Researcher: The target is an Immunity protein Imm33 domain-containing protein from Enterovibrio.

Target sequence: MTQHTELNGNSSHSPILLGYVIVNKKLIDDGKSIGYFYRETPDSSEDSGWRFFTGEETQEFVDNAENFVLYSASKLAALHPAILPFLGLNAPVELEWYEDDYVLVEEA

Starting minibinder: QLYGRFSKMWFVRQMRLFLRERGIRASRRTLEVARERLIDVFRRKDGPDGPPITYEELFERFEDDLIAIVRQ

Structure prediction before any mutation:
Amino acid sequence: MTQHTELNGNSSHSPILLGYVIVNKKLIDDGKSIGYFYRETPDSSEDSGWRFFTGEETQEFVDNAENFVLYSASKLAALHPAILPFLGLNAPVELEWYEDDYVLVEEA
Amino acid sequence: QLYGRFSKMWFVRQMRLFLRERGIRASRRTLEVARERLIDVFRRKDGPDGPPITYEELFERFEDDLIAIVRQ
């Protein structure tokens, strides 16, 4: 099994338990890579609070709600397994791709 | 529900990247304050009837103001 990474934070790391995420459609449809993701307070019990981006979007793209979709957290993790070790981190948290892994976006 | 949802977060992220290119680091809180103040500067100079501007154009046009705000 490739997903054995210990998570910092609470034990809520299973994608099945997270419900849905909000994700840039290109991460599902176009084979684009996840370059940035963050967790905020969920909208509801069905919402994980996770939001996923390529990291290269323009502001105009991000402002257009039609570019994003609600998607199963477990299905997204199956498409992009590198995010799996971080899904248990509690909000607020931001991660960005740097060199060969995701790193937390640090405050100054 | 999703309209404008990510606008503030993305603005702050683009501002962070702009400053990083210039060797300037700032906390998320500092950048959120800087966003509010920079929008104020833009509104005072161009007003609500000005043409649309991209965030990169905004940061470039008001770069000195942005850097001054962040370094306070």

Modeller: All structures and binding effects here are predictions, not measurements, and may be mistaken.

Researcher: What does R16S+S27G do? Binder R16, in the first helix, rests against target V105, while loop residue S27 grazes target E107 and A108.

Modeller: The variant is predicted to bind worse. It has no reliable pose, so losing the long side chain against target V105 is only a possible explanation.

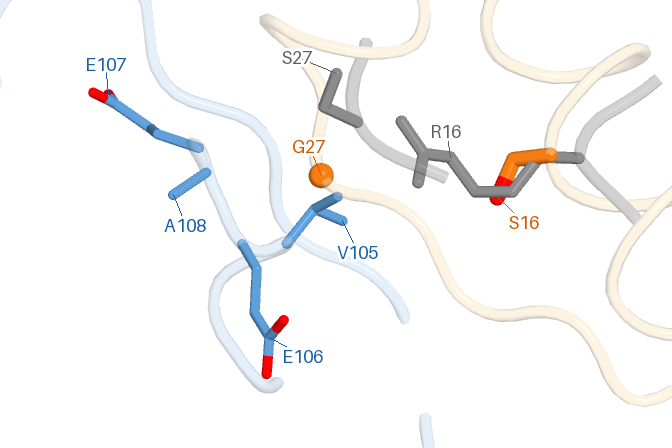
R16S+S27G near target V105 and E107, with old side chains gray, new ones orange and target residues blue. Throughout, dashed lines are the polar contacts of just the one model drawn; the description keeps to bonds found in a majority of the models.

Researcher: And L2F+R5N? Both first-helix residues touch target I22, and R5 forms salt bridges with target E40 and D43, close to the like-charged R51.

Modeller: This pair is predicted to weaken binding, and its placement is uncertain. Neutral asparagine cannot make salt bridges, which may matter, though the bulkier F2 could contribute.

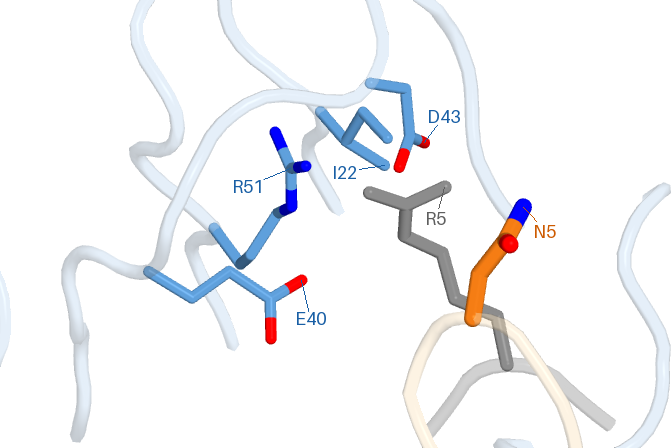
R5N beside target I22, E40, D43 and R51.

Researcher: Consider R5P+F11R+R13K, all in the first helix. R5 pairs with target E40 and D43, and F11 has a backbone hydrogen bond with target Q59. R13 lies against target Y36 and G55, hydrogen-bonding to the glycine's backbone.

Modeller: I expect a much weaker binder. No dependable pose emerges. Proline removes a charge and may distort the helix, but the replacements cannot be judged separately.

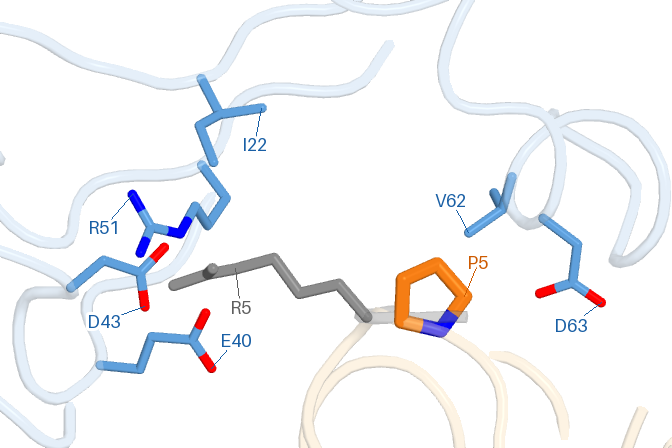
R5P with target I22, E40, D43 and R51.

Researcher: What about R5M+R20K? Along the first helix, R5 bridges to target E40 and D43, and R20 to target E96.

Modeller: It is predicted to bind far worse, without a trustworthy pose. Lysine stays positive, whereas methionine, like asparagine and proline, is uncharged. That suggests the acidic patch favors a positive residue at binder position 5, although R5 never changes alone.

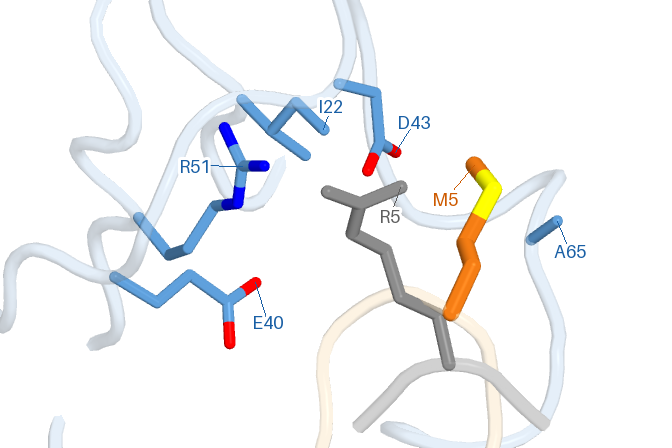
R5M near target I22, E40 and D43.

Researcher: How does Y3H+F6I+W10Y fare? In the first helix, Y3 touches target A65, and F6 sits among target I22, Y38, R51, F53, V62 and F68. W10 covers target Y36, F53, G55, E57, Q59 and V62, hydrogen-bonding to the E57 backbone.

Modeller: This combination is predicted to be beneficial and becomes the parent sequence. H3 keeps target A65, and I6 retains I22 and F53. Y10 packs against target Y36, F53, E57 and V62, with hydrogen bonds to the G55 and E57 backbones and the E57 side chain. Binder R13 and R16 gain salt bridges to target E96, and M9 reaches target E94, while the backbone bonds to Q59 disappear. Smaller side chains may let the helix settle differently, with tyrosine's hydroxyl suiting the polar rim, but no single replacement can take the credit.

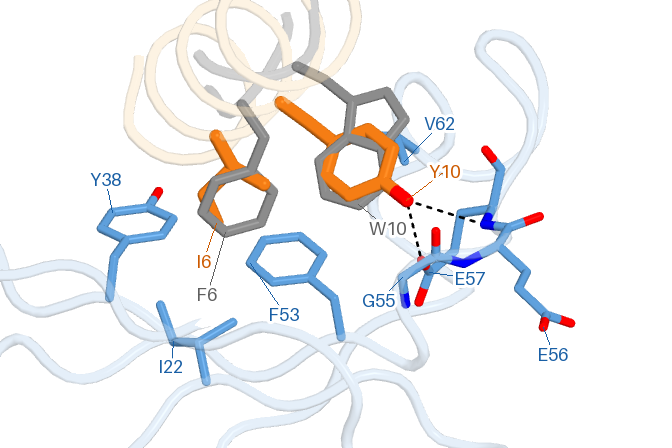
F6I and W10Y against target I22, F53, G55, E57 and V62.

Researcher: Take L2M+S7E+R25S. Binder L2 contacts target I22, S7 hydrogen-bonds to target D63, and R25, in a binder loop, has no lasting contact.

Modeller: The set is predicted to be neutral, so the parent sequence stays. M2 still meets target I22, and S25 remains uninvolved. E7 trades the hydrogen bond for packing against target V62 and D63, which may offset placing negative charges together.

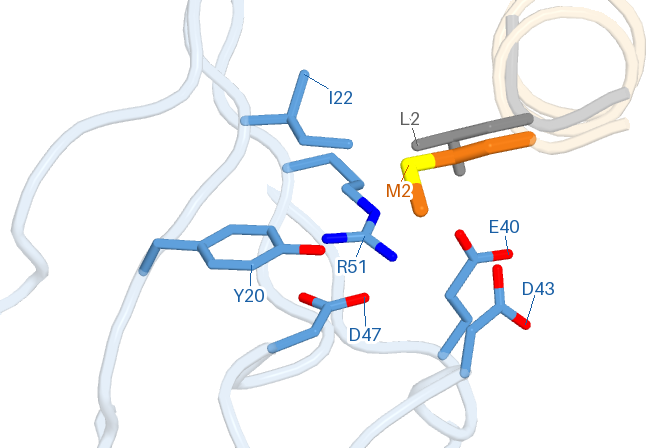
L2M beside target I22, D43 and R51.

Researcher: What happens with I6V+R28L? Binder I6 touches target I22 and F53. R28, in the second helix, has a salt bridge to target E94 and a backbone hydrogen bond with E107.

Modeller: These are predicted to weaken binding greatly, and the pose is unresolved. Valine may underfill the hydrophobic patch, and leucine cannot pair with an acid. Either could be responsible.

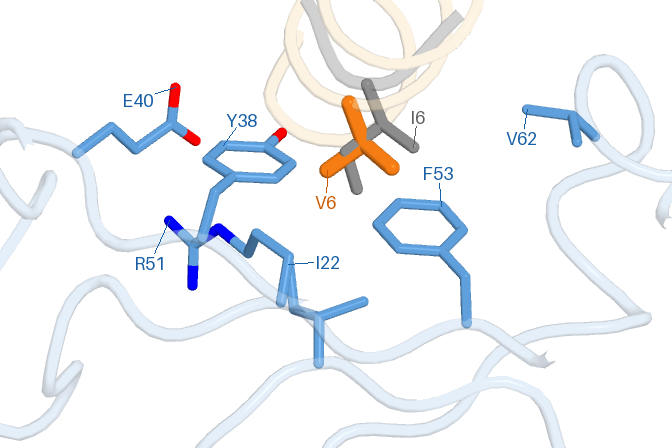
I6V with target I22, Y38 and F53.

Researcher: And L2I+Y55S? Binder L2 leans on target I22, and Y55, in the third helix, on target T58 and Q59.

Modeller: This variant is expected to be a stronger binder, and it is carried forward as the parent sequence. I2 only brushes target I22 and its neighbors, while S55 keeps Q59. Binder S7 and F11 recover their backbone hydrogen bonds with target Q59. Removing the bulky ring may give that glutamine room, though I2 could also play a part.

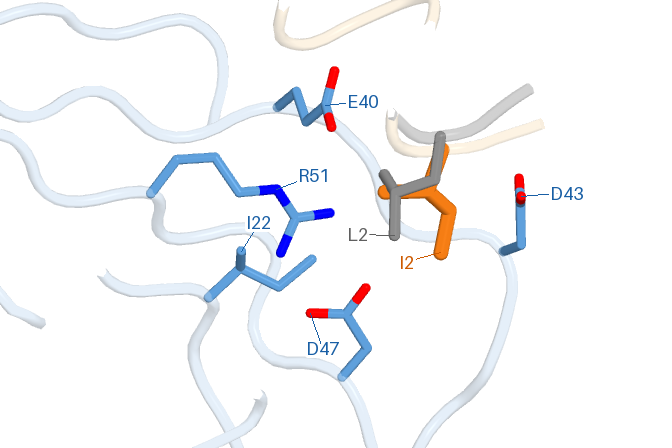
L2I near target I22, D43, D47 and R51.

Researcher: What of I6L+R13I+R28Y? Binder I6 contacts target I22, R51 and F53. R13 engages target Y36, G55 and E96, while R28 now only skims target P92 and E94.

Modeller: By the score it is far inferior, with no credible pose. Isoleucine can supply neither arginine's side-chain hydrogen bond nor its salt bridge, making R13I a plausible contributor.

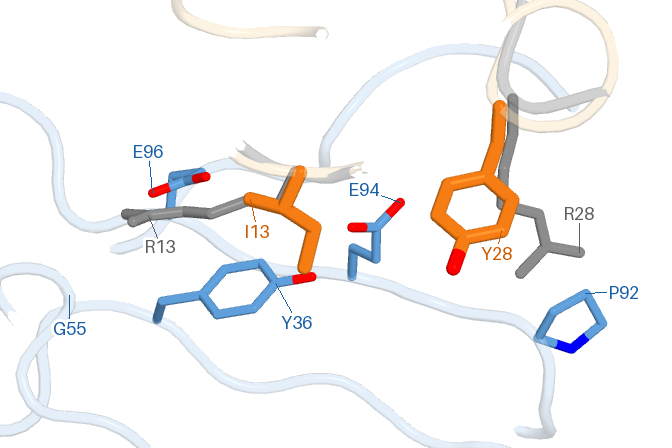
R13I and R28Y overlaid on the parent sequence's pose, near target Y36, G55, E94 and E96.

Researcher: How about Y10M+R16G? Binder Y10 packs against target Y36, F53, E57 and V62 and hydrogen-bonds to E57. R16 bridges to target E96 and touches V105.

Modeller: The pair is predicted to be strongly deleterious. M10 keeps target Y36, F53 and V62 but loses E57, and G16 makes no steady contact. Binder R13 also loses target E96. New bonds from binder Q14 to target E57 and from R20 to target E96 apparently do not compensate, and glycine may loosen the helix.

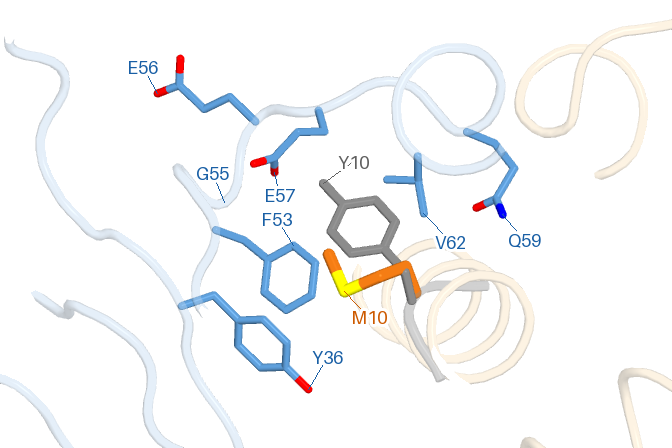
Y10M among target Y36, F53, E57 and V62.

Researcher: Consider R13T+L17F. Binder R13 lies on target Y36 and bonds to G55 and E96. L17, a helical turn along, scarcely reaches target E96.

Modeller: Much weaker binding is predicted, and the binder cannot be placed reliably. Short, neutral threonine probably cannot span arginine's partners, although F17 might also crowd the site.

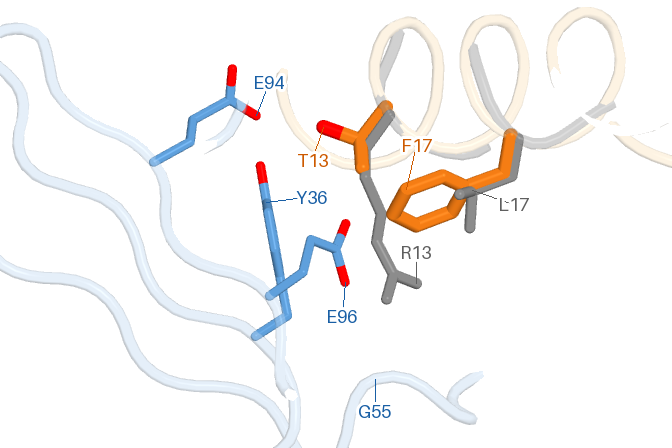
R13T and L17F overlaid on the parent sequence's pose, beside target Y36, G55 and E96.

Researcher: What does I6L+R13K give? Binder I6 meets target I22, R51 and F53, and R13 holds target Y36, G55 and E96.

Modeller: It is predicted to bind worse. L6 touches target F53 and F68 but leaves I22 and R51. K13 keeps target Y36 and the G55 hydrogen bond, yet both it and binder R16 lack the salt bridge to target E96. Charge alone may be insufficient without arginine's broad guanidinium group, or leucine's different branching may shift the helix.

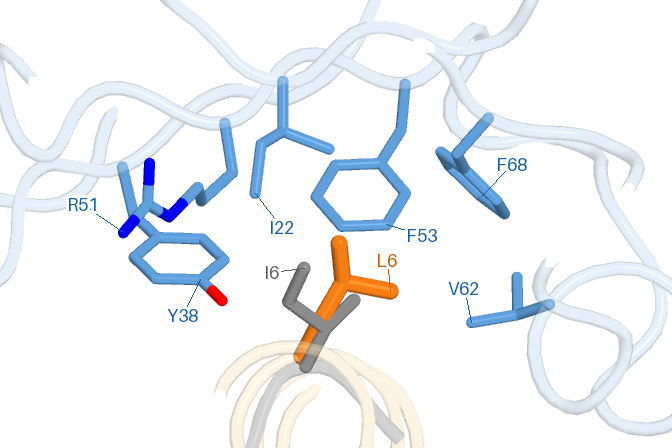
I6L with target I22, R51, F53 and F68.

Researcher: And R13I+L17A? The binder's arginine contacts target Y36, G55 and E96, and its leucine lightly touches that same E96.

Modeller: I expect a far weaker binder, with no well-defined pose. Both a larger and a smaller residue at binder position 17 give this result when R13 goes, pointing to the arginine without isolating it.

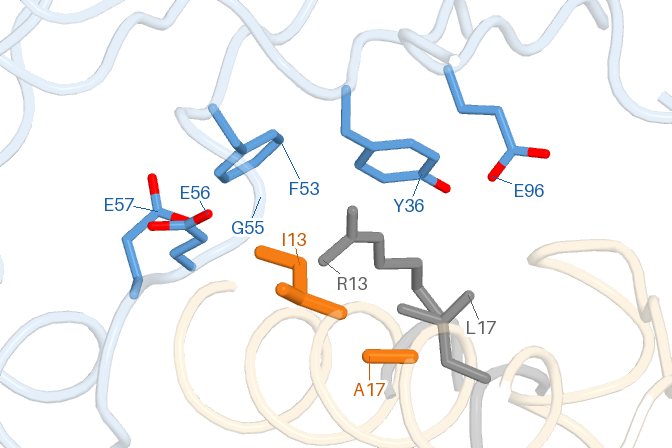
R13I and L17A near target Y36, G55 and E96.

Researcher: What about Y10M+R16S? Binder Y10 joins aromatic packing to hydrogen bonds with target E57, and R16 meets target E96 and V105.

Modeller: This is predicted to weaken binding. M10 again keeps only hydrophobic packing, S16 has no stable partner, and binder R13 loses target G55. The drop is smaller than with Y10M+R16G, which differs only at position 16, perhaps because serine disturbs a helix less than glycine does.

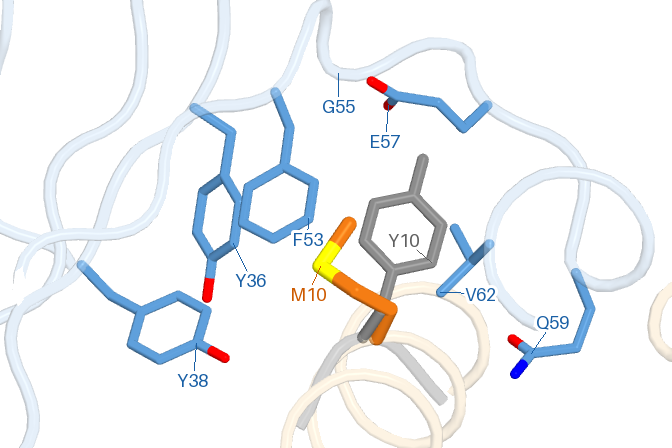
Y10M beside target Y36, F53, G55 and E57.

Researcher: How does G50A+F62Y do? Binder G50 is in a loop and F62 in the third helix, and neither steadily touches the target.

Modeller: It is superior by the score and becomes the parent sequence. Neither A50 nor Y62 makes a lasting target contact, so contacts do not explain the gain. An effect on the binder's own fold is conceivable.

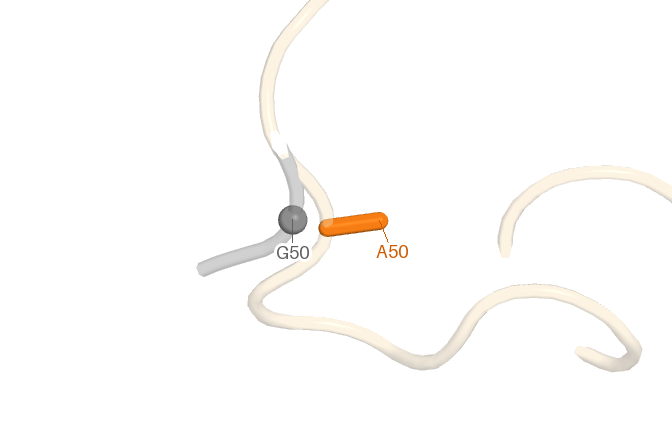
G50A, with no target residue close enough to be drawn.

Researcher: And F11Y+R13I+R28V? Binder F11 packs against target Q59 and shares a backbone hydrogen bond with it. R13 engages target Y36, G55 and E96, and R28 grazes target P92, E94 and E107.

Modeller: The variant is predicted to bind much worse and lacks a convincing pose. As in the other R13I variants, losing arginine's polar contacts is a likely factor, though the accompanying replacements may contribute.

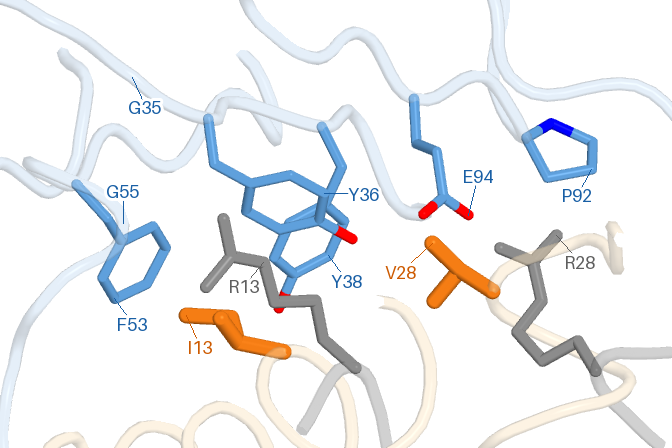
R13I and R28V near target Y36, G55, P92 and E94.

Researcher: Which design is best overall?

Modeller: The one carrying L2I+Y3H+F6I+W10Y+G50A+Y55S+F62Y. It is predicted to bind far better than the start, with a confidently modelled interface.

Final sequence: QIHGRISKMYFVRQMRLFLRERGIRASRRTLEVARERLIDVFRRKDGPDAPPITSEELFERYEDDLIAIVRQ

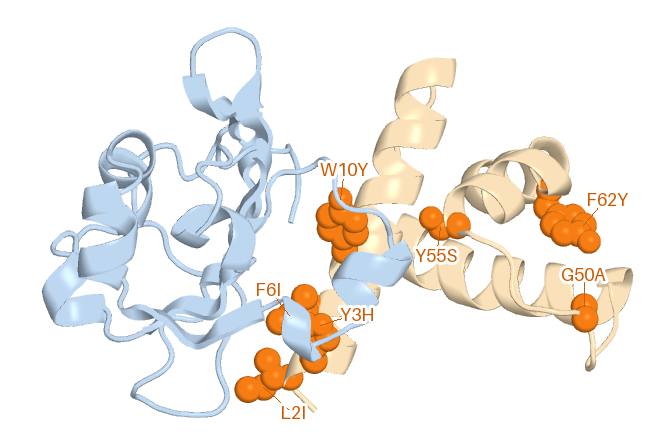
The final complex, target pale blue and binder pale orange, with side chains that differ from the start as orange spheres.

Researcher: What does this target want from a binder?

Modeller: The predictions favor one helix with a hydrophobic center flanked by arginines. Binder I6 fits against target I22, R51 and F53, and M9 against target Y38 and E94. Binder Y10 offers both a ring for target Y36, F53 and V62 and hydrogen bonding for E57. Binder R5 pairs with target E40 and D43, R13 with the target's G55 backbone and E96, and R16 with target E94 and E96. At the edge, binder H3 meets target V62, A65 and F68, S7 bonds to target Q59 and D63, and F11 to Q59, where a small residue at binder position 55 appears welcome.

They disfavor removing those arginines, even for lysine at position 13, along with valine or leucine at 6, methionine at 10, and proline or glycine within the helix. Because replacements always come in combinations, these preferences remain inferences.